Side-chain replacements in a nanobody against an alphaproteobacterial transcriptional repressor

Target, a transcriptional repressor from Alphaproteobacteria (possibly a single domain): MRDGLTRNETEVLALLRAADGPMSAYQLLSQMQHGPGAVAPPTVYRALKGLEDAGLVRKIETLRAWAAVKTDASGVVVICDDCGTVRTVTAPNLFETLHQSLEAEGFTEARQTIEVHGSCSDCTAGHRA

Starting binder, a 124-residue nanobody: QVQLVESGGGLVQAGGSLRLSCAASGFTFSDYNMAWFRRAPGKEREFVAAIKAKTDRDFYTDSVKGRFTISRDHAKNTVSLQMNSLRPEDTAVYYCAAAEVPGRPDNPLYYDYWGQGTRVTVSA

The two are predicted to dock like this:
């Protein structure tokens, strides 16, 4: 967004898009040290928070890392442990069933996050290098 | 402190073999994706091979596929690159690299730690 992104947010987003996969705050900080001026750890976290609030990046909780959002689809987040590709798979029946089970237990959910790790077909086929 | 130390480089005639080794310390070795990159004189760093921590899947650049084999030894915290049928174009400084977060194996931006490099020279 032309009015909504700082220079640091723009740089972090560009790094995440170029990586085409998740990066930790440490990796982002390390890459930003090669630019003009020193970058402090709070700067990276502030940029990630702004990008996350804007819906441009997603935190991958099981990796403590962030990835650029490629699609608007909500659902199960799937992560390839070989290439780091992050995608969302729509699974409305799964979320509805979980919601109904929690409601039967008297638990009011605020949100759901489901992450699945595995290997994508490109990586299992051996075409990557 | 995380350290990656390469060894095994040297001068070899075309058609020969070398085995590179990378000793890793300062992190939980089984959690890290390991890779070899190389830099030939006057060229940019290029991907050679990688082995993934979680899946043990190995990946190779096309020009070395079938000739090079990456392997790891969890007990010794080492990753190795067996280089067979060496060609003069394999002449380069070879670097060991490590990454905790999964990413494309050939993207150097993913690798957090790098060794100092070991030189391989393949004479015609």
């Amino acid at each position: 967004m032309r009015d909504g992104l700082t220079r640091n947010e723009t740089e972090v987003l560009a790094l995440l898009r170029a990586a085409d996969g998740p990066m930790s705050a440490y990796q982002l900080l390390s890459q930003m040290q090669h630019g003009p001026g020193a970058v402090a750890p709070p700067t990276v976290y502030r940029a990630l928070k702004g990008l996350e609030d804007a819906g441009l990046v997603r935190k991958i909780e099981t990796l403590r890392a962030w990835a650029a959002v490629k699609t608007d689809a909500s659902g199960v987040v799937v992560i390839c442990d070989d290439c780091g590709t992050v995608r969302t798979v729509t699974a409305p029946n799964l979320f509805e069933t979980l919601h109904q089970s929690l409601e039967a237990e008297g638990f009011t959910e605020a949100r759901q996050t489901i992450e699945v790790h595995g290997s994508c077909s490109d990586c299992t086929a051996g075409h990557r290098a | 402190q995380v350290q990656l130390v390469e060894s095994g480089g040297g001068l070899v005639q075309a058609g020969g073999s070398l085995r590179l080794s990378c000793a890793a310390s300062g992190f939980t070795f089984s959690d890290y994706n390991m890779a070899w990159f190389r830099r030939a004189p006057g060229k940019e760093r290029e991907f050679v091979a990688a082995i993934k921590a979680k899946t043990d899947r190995d990946f190779y650049t096309d020009s070395v596929k079938g000739r090079f084999t990456i392997s790891r030894d969890h007990a010794k915290n080492t990753v190795s690159l067996q280089m067979n049928s060496l060609r003069p174009e394999d002449t380069a400084v070879y670097y060991c690299a490590a990454a905790e977060v999964p990413g494309r194996p050939d993207n150097p931006l993913y690798y957090d730690y790098w060794g100092q490099g070991t030189r391989v020279t393949v004479s015609a």

The site combined two parts of the target. Binder CDR2 met the acidic loop at target D81 and D82, along with nearby S119, C123 and T124. Binder CDR3 also reached that loop and lay across the target's A19 to Q31 stretch, L63 and A65. Numbering is sequential along each chain and follows no antibody scheme.

All structures and outcomes here were computed, and none was measured. Each design was made from the running best, initially the starting binder, and compared with it.

With K52M made in CDR2, binding to the target was likely to be far poorer. Binder K52 had rested against target D82 and hydrogen-bonded to its backbone, whereas the methionine design could not be placed reliably. Methionine has similar reach but no charge or side-chain donor, which probably mattered beside an acidic loop. The replacement was dropped.

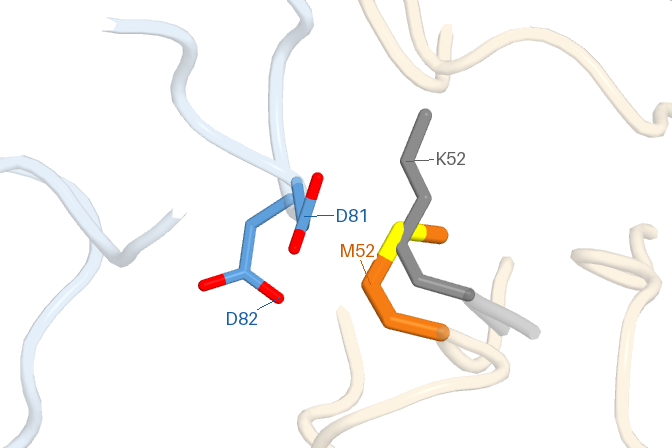
Binder K52M beside target D81 and D82, with the old side chain in gray, the new one in orange and target residues in blue. Here and below, any dashes link polar atoms that lie close in one sampled model; only those that persist from model to model count as bonds in the text.

Introducing P102I in CDR3 gave a decline in predicted binding. The proline had sat against target L63 and D81, and the isoleucine design had no trustworthy pose to compare. Since isoleucine is also nonpolar, the missing feature may have been the compact ring or its restraint on the backbone. P102 stayed.

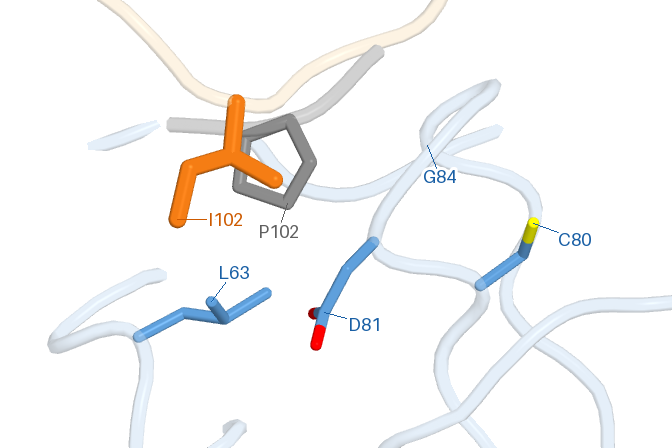
Binder P102I with target L63, C80, D81 and G84.

Y110K in CDR3 was predicted to be favorable for binding. The tyrosine had lain against target A19, G21 and P22 and hydrogen-bonded to their backbones, while its own backbone bonded to Q27. Lysine kept only the bond to the P22 backbone, and binder P102 gained contact with target G84. A flexible, positive donor may have suited this loop and let CDR3 settle differently, though the sparser contacts did not themselves explain the gain. This design became the running best.

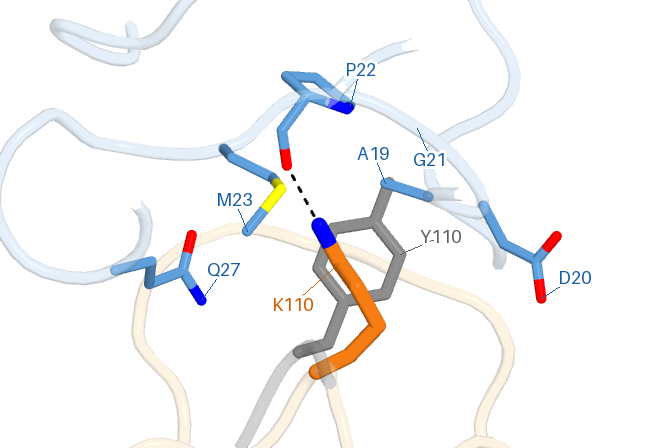
Binder Y110K with target A19 to M23 and Q27.

The computed binding outcome for R57S in CDR2, set against the running best, was a loss. The arginine had formed a salt bridge with target D82, hydrogen-bonded to S119 and leaned on H127. Serine still bonded to D82, but it lacked the charge and apparently the length to link these parts of the target. R57 was retained.

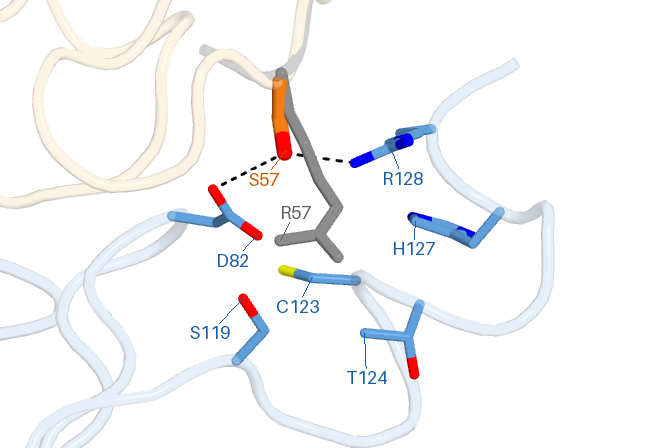
Binder R57S with target D82, S119, C123, T124, H127 and R128.

For this binder, K52A in CDR2 hindered predicted binding. Alanine only grazed target D81 and D82, and the bond to the D82 backbone was gone. Its neighbours shifted too. Binder K54 lost contact with target D81, and binder R57 traded its D82 salt bridge and S119 hydrogen bond for simple contact with D82 and a bond to the C123 backbone. The lysine, which was kept, seemed to help position the rest of CDR2.

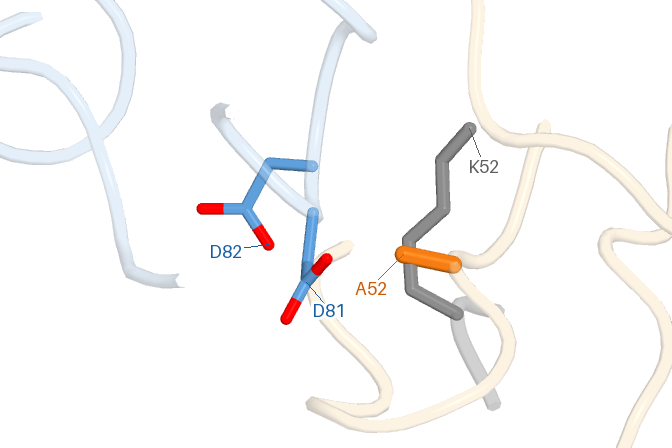
Binder K52A with target D81 and D82.

If D58E in CDR2 was made along with R104F and D112K in CDR3, binding was expected to be much poorer. Binder D58 and R104 had made backbone hydrogen bonds to target H127 and C83 respectively, and R104 had also touched target D20. Binder D112 had met target Y26 and bonded to Q27. No dependable pose remained, and the loss could not be assigned to any one replacement. None was carried forward.

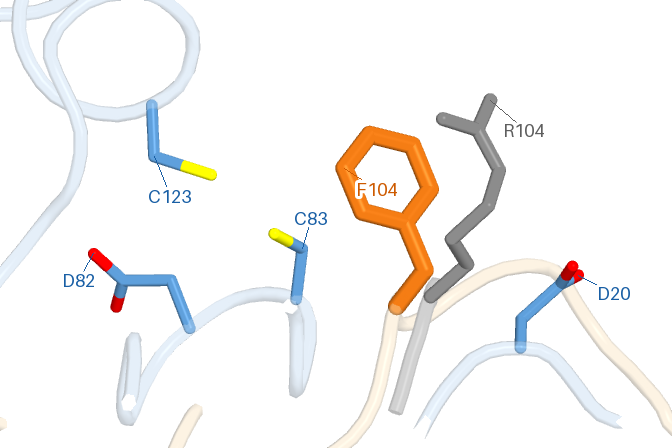
Binder R104F, laid onto the earlier design's pose, with target D20, D82, C83 and C123.

Introducing R57Y in CDR2 brought a steep decline in modelled binding. Arginine had linked target D82, S119 and H127, but with tyrosine the placement of the binder became uncertain. A neutral ring cannot form the salt bridge. Together with the serine result, this suggested a need for charge and flexible reach that bulk could not meet. The running best stood.

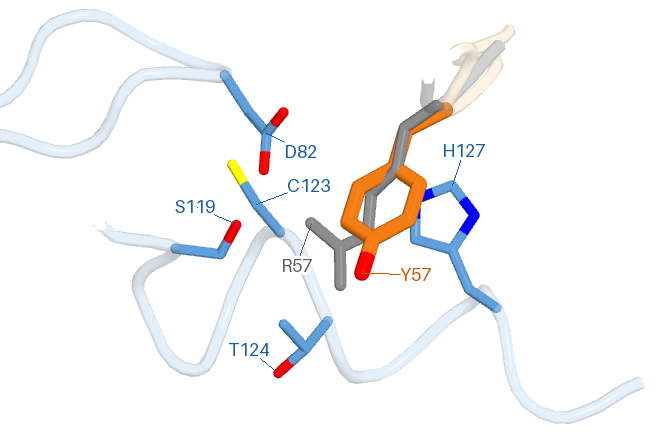
Binder R57Y with target D82, S119, C123, T124 and H127.

E100R in CDR3 was favorable for predicted binding. The glutamate had made no consistent contact with the target, whereas arginine donated a hydrogen bond to the backbone of target L63. It also brought a positive charge close to target R64, so the new bond presumably outweighed any repulsion. R100 joined K110 in the running best.

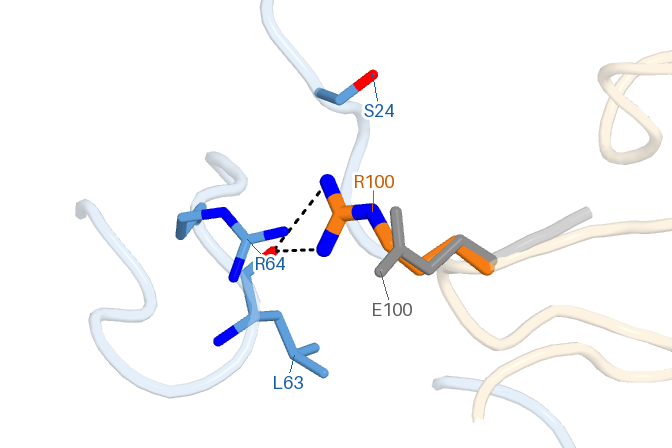
Binder E100R with target S24, L63 and R64.

Against the running best, the predicted binding outcome for K52R in CDR2 with P102F and P105T in CDR3 was a large loss. Binder K52 had bonded to the target D82 backbone, binder P102 had fitted against target L63, D81 and G84, and binder P105 had just brushed D82. The design gave no credible complex. Larger side chains could have crowded the acidic loop, or removing the prolines could have loosened CDR3, but these effects were not separable. The set was discarded.

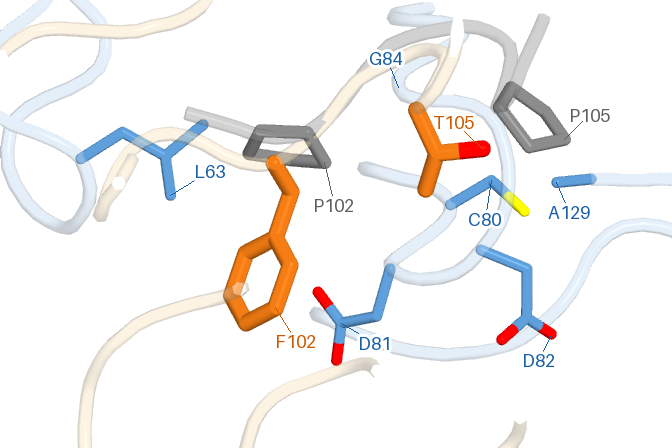
Binder P102F and P105T with target L63, C80, D81, D82, G84 and A129.

For this binder, K52M and D58T in CDR2 with P102V in CDR3 severely hindered computed binding. Binder K52 and P102 had both engaged the target's acidic loop, while binder D58 had only skimmed target H127. The new contacts were too uncertain to read. K52M alone had been very costly in the starting binder and may have been enough here, leaving the roles of the other two unknown. None was kept.

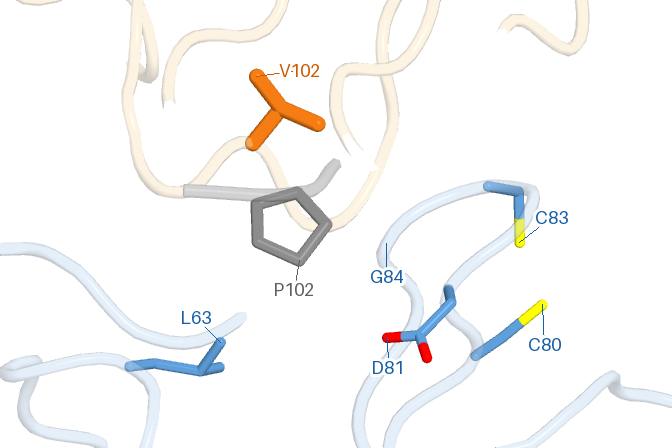
Binder P102V with target L63, C80, D81, C83 and G84.

With K52H, R57H and F59K made together in CDR2, binding was likely to be far poorer. All three original residues had contacted target D82, and no reliable arrangement emerged without them. Histidine is shorter than lysine or arginine and mostly uncharged at neutral pH. The new lysine apparently did not compensate, although no replacement could be singled out. The running best was unchanged.

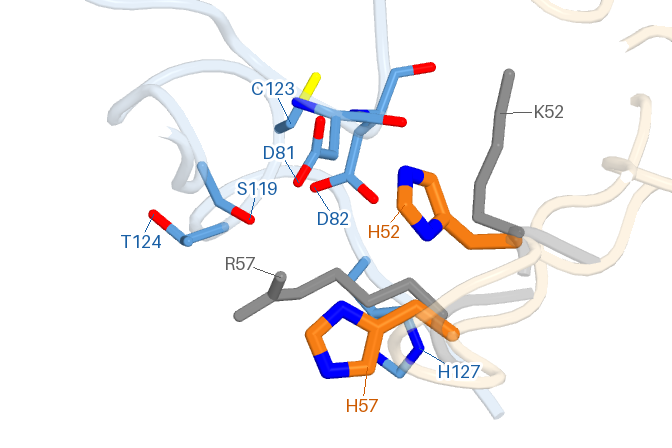
Binder R57H and K52H, laid onto the earlier design's pose, with target D81, D82, S119, C123, T124 and H127.

Introducing F59Y in CDR2 with V101I and R104S in CDR3 gave an improvement in predicted binding. The ring at binder position 59 changed partners from target D82 to H127. Isoleucine kept valine's contacts with target P22 and A65 and, being a carbon larger, also reached S24. Serine gave up arginine's salt bridge and packing with target D20 and the backbone bond to C83, but held D20 through both backbone and side-chain hydrogen bonds. Binder R57 also gained contact with target T124. Any of the three replacements could have contributed, and all entered the running best.

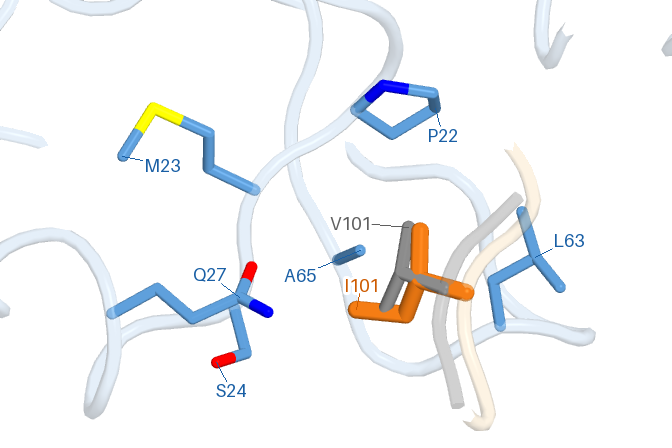
Binder V101I with target P22, M23, S24, Q27, L63 and A65.

G103A in CDR3 was about neutral for modelled binding. Glycine had lightly touched target D20, D82, C83 and G84. Alanine made firmer contact with D20, while binder R57 lost its contact with target T124. There seemed to be room for a methyl group but no net benefit from it, and G103 stayed.

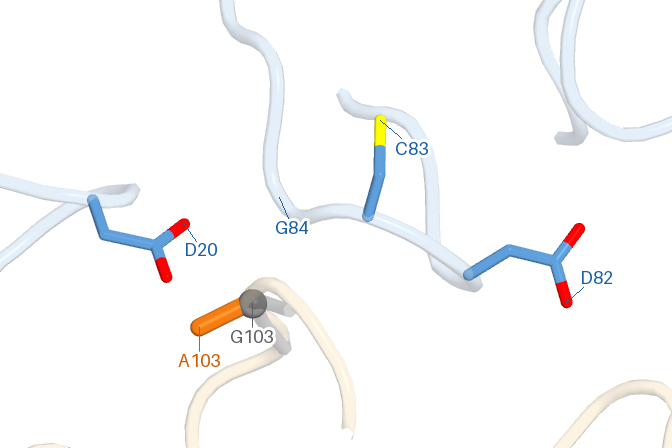
Binder G103A with target D20, D82, C83 and G84.

The expected binding outcome for D112T in CDR3, compared with the running best, was a loss. Aspartate had hydrogen-bonded to target Q27, which threonine scarcely reached. The carboxylate was probably a better-placed acceptor for the glutamine amide than the hydroxyl of a branched side chain. D112 was retained.

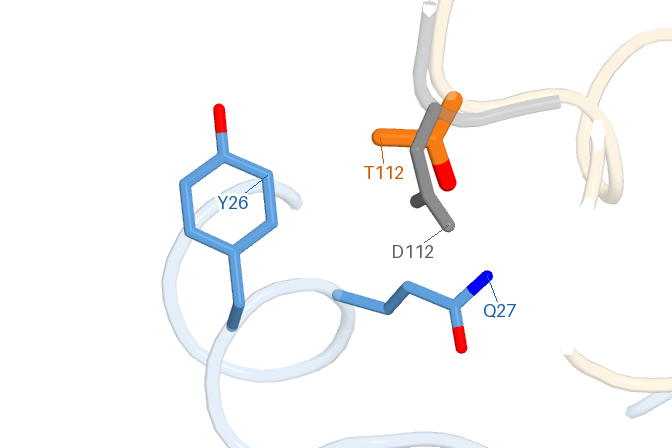
Binder D112T with target Y26 and Q27.

For this binder, K54R and D58T in CDR2 with I101V in CDR3 greatly hindered predicted binding. Arginine only grazed target D81, where lysine had rested against it. Threonine lost aspartate's faint touch on target H127, and valine kept target P22 and A65 but fell short of S24. These small losses may have added up, but they did not clearly account for so large a drop. The design was set aside.

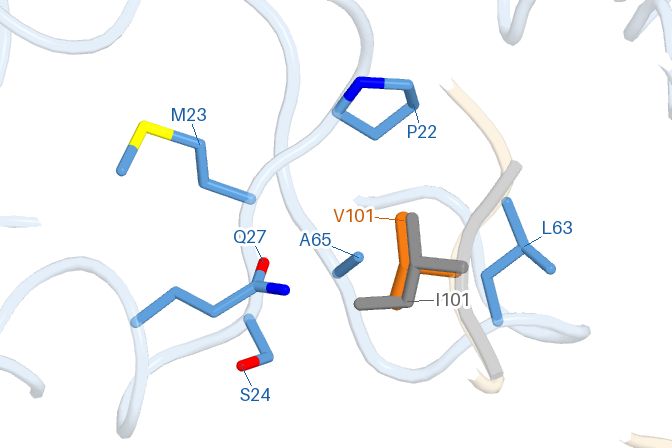
Binder I101V with target P22, M23, S24, Q27, L63 and A65.

If L109M was made in CDR3, binding was likely to be comparable. Leucine had been in marginal contact with target Q27 and Q31, and methionine settled against Q31. Extra nonpolar contact with a polar helix residue seemed to be worth little. L109 remained in the running best.

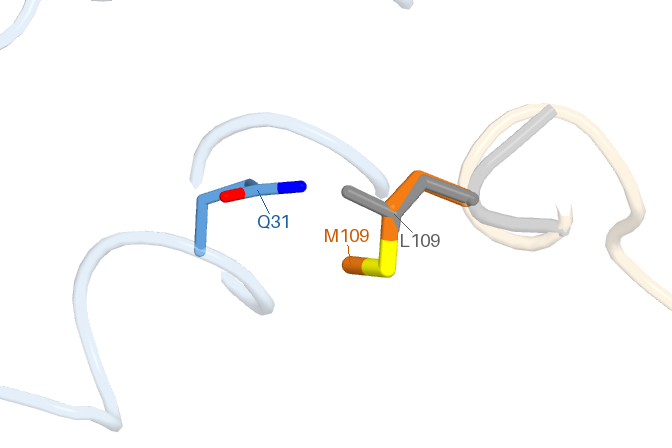
Binder L109M with target Q31.

Introducing Y59V in CDR2 with G103P and D106E in CDR3 produced a sharp decline in computed binding. Binder Y59 had lain against target H127, binder G103 had brushed target D20 and the acidic loop, and binder D106 had lacked a steady partner. The design had no convincing pose. Losing the aromatic ring or forcing proline into a glycine position could each have hurt, but no replacement was tested alone. None was adopted.

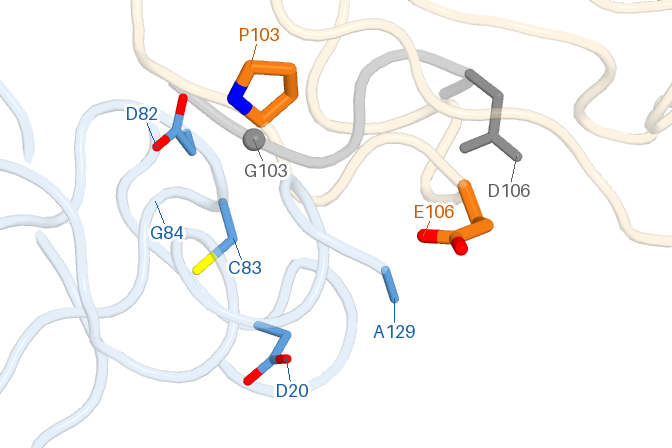
Binder G103P and D106E with target D20, D82, C83, G84 and A129.

The best design overall carried F59Y, E100R, V101I, R104S and Y110K. It was predicted to bind far better than the starting binder, and its interface was modelled with confidence. In that complex, binder N107 also hydrogen-bonded to target D20, and binder K110 bonded to the backbones of target D20 and P22.

Best design: QVQLVESGGGLVQAGGSLRLSCAASGFTFSDYNMAWFRRAPGKEREFVAAIKAKTDRDYYTDSVKGRFTISRDHAKNTVSLQMNSLRPEDTAVYYCAAARIPGSPDNPLKYDYWGQGTRVTVSA

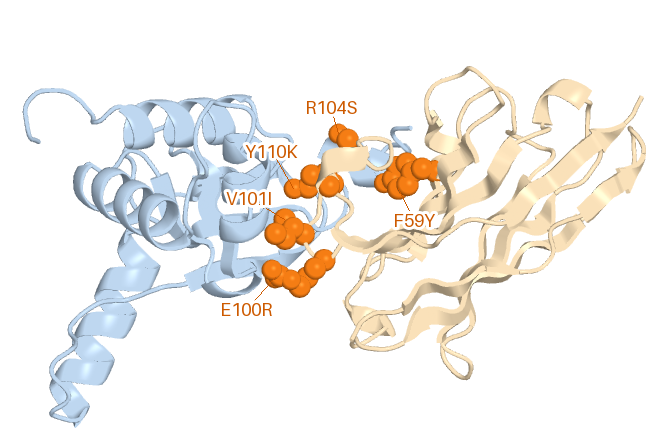
The whole final complex, with the target in pale blue, the binder in pale orange and side chains that differ from the start as orange spheres.

Against this target, the predictions favored a CDR2 that met the acidic loop with long positive side chains and hydrogen-bond donors. The clearest cases were binder K52, on the backbone of target D82, and binder R57, linking the D82 carboxylate to target S119. Binder K54 at target D81, binder T55 at D82 and an aromatic ring at binder position 59 completed that patch, though none was tested alone.

In CDR3 the predictions favored arginine at 100 and lysine at 110 as donors to the target backbone at L63 and P22, proline at 102 against target L63 and D81, and aspartate at 112 for target Q27. Isoleucine at 101 and serine at 104 had support only as part of a group. Modest nonpolar changes at binder positions 103 and 109 made little difference. The predictions argued against removing the charge at 52 or 57, whether with a small side chain or a large one, and against putting a branched residue in place of P102 or D112.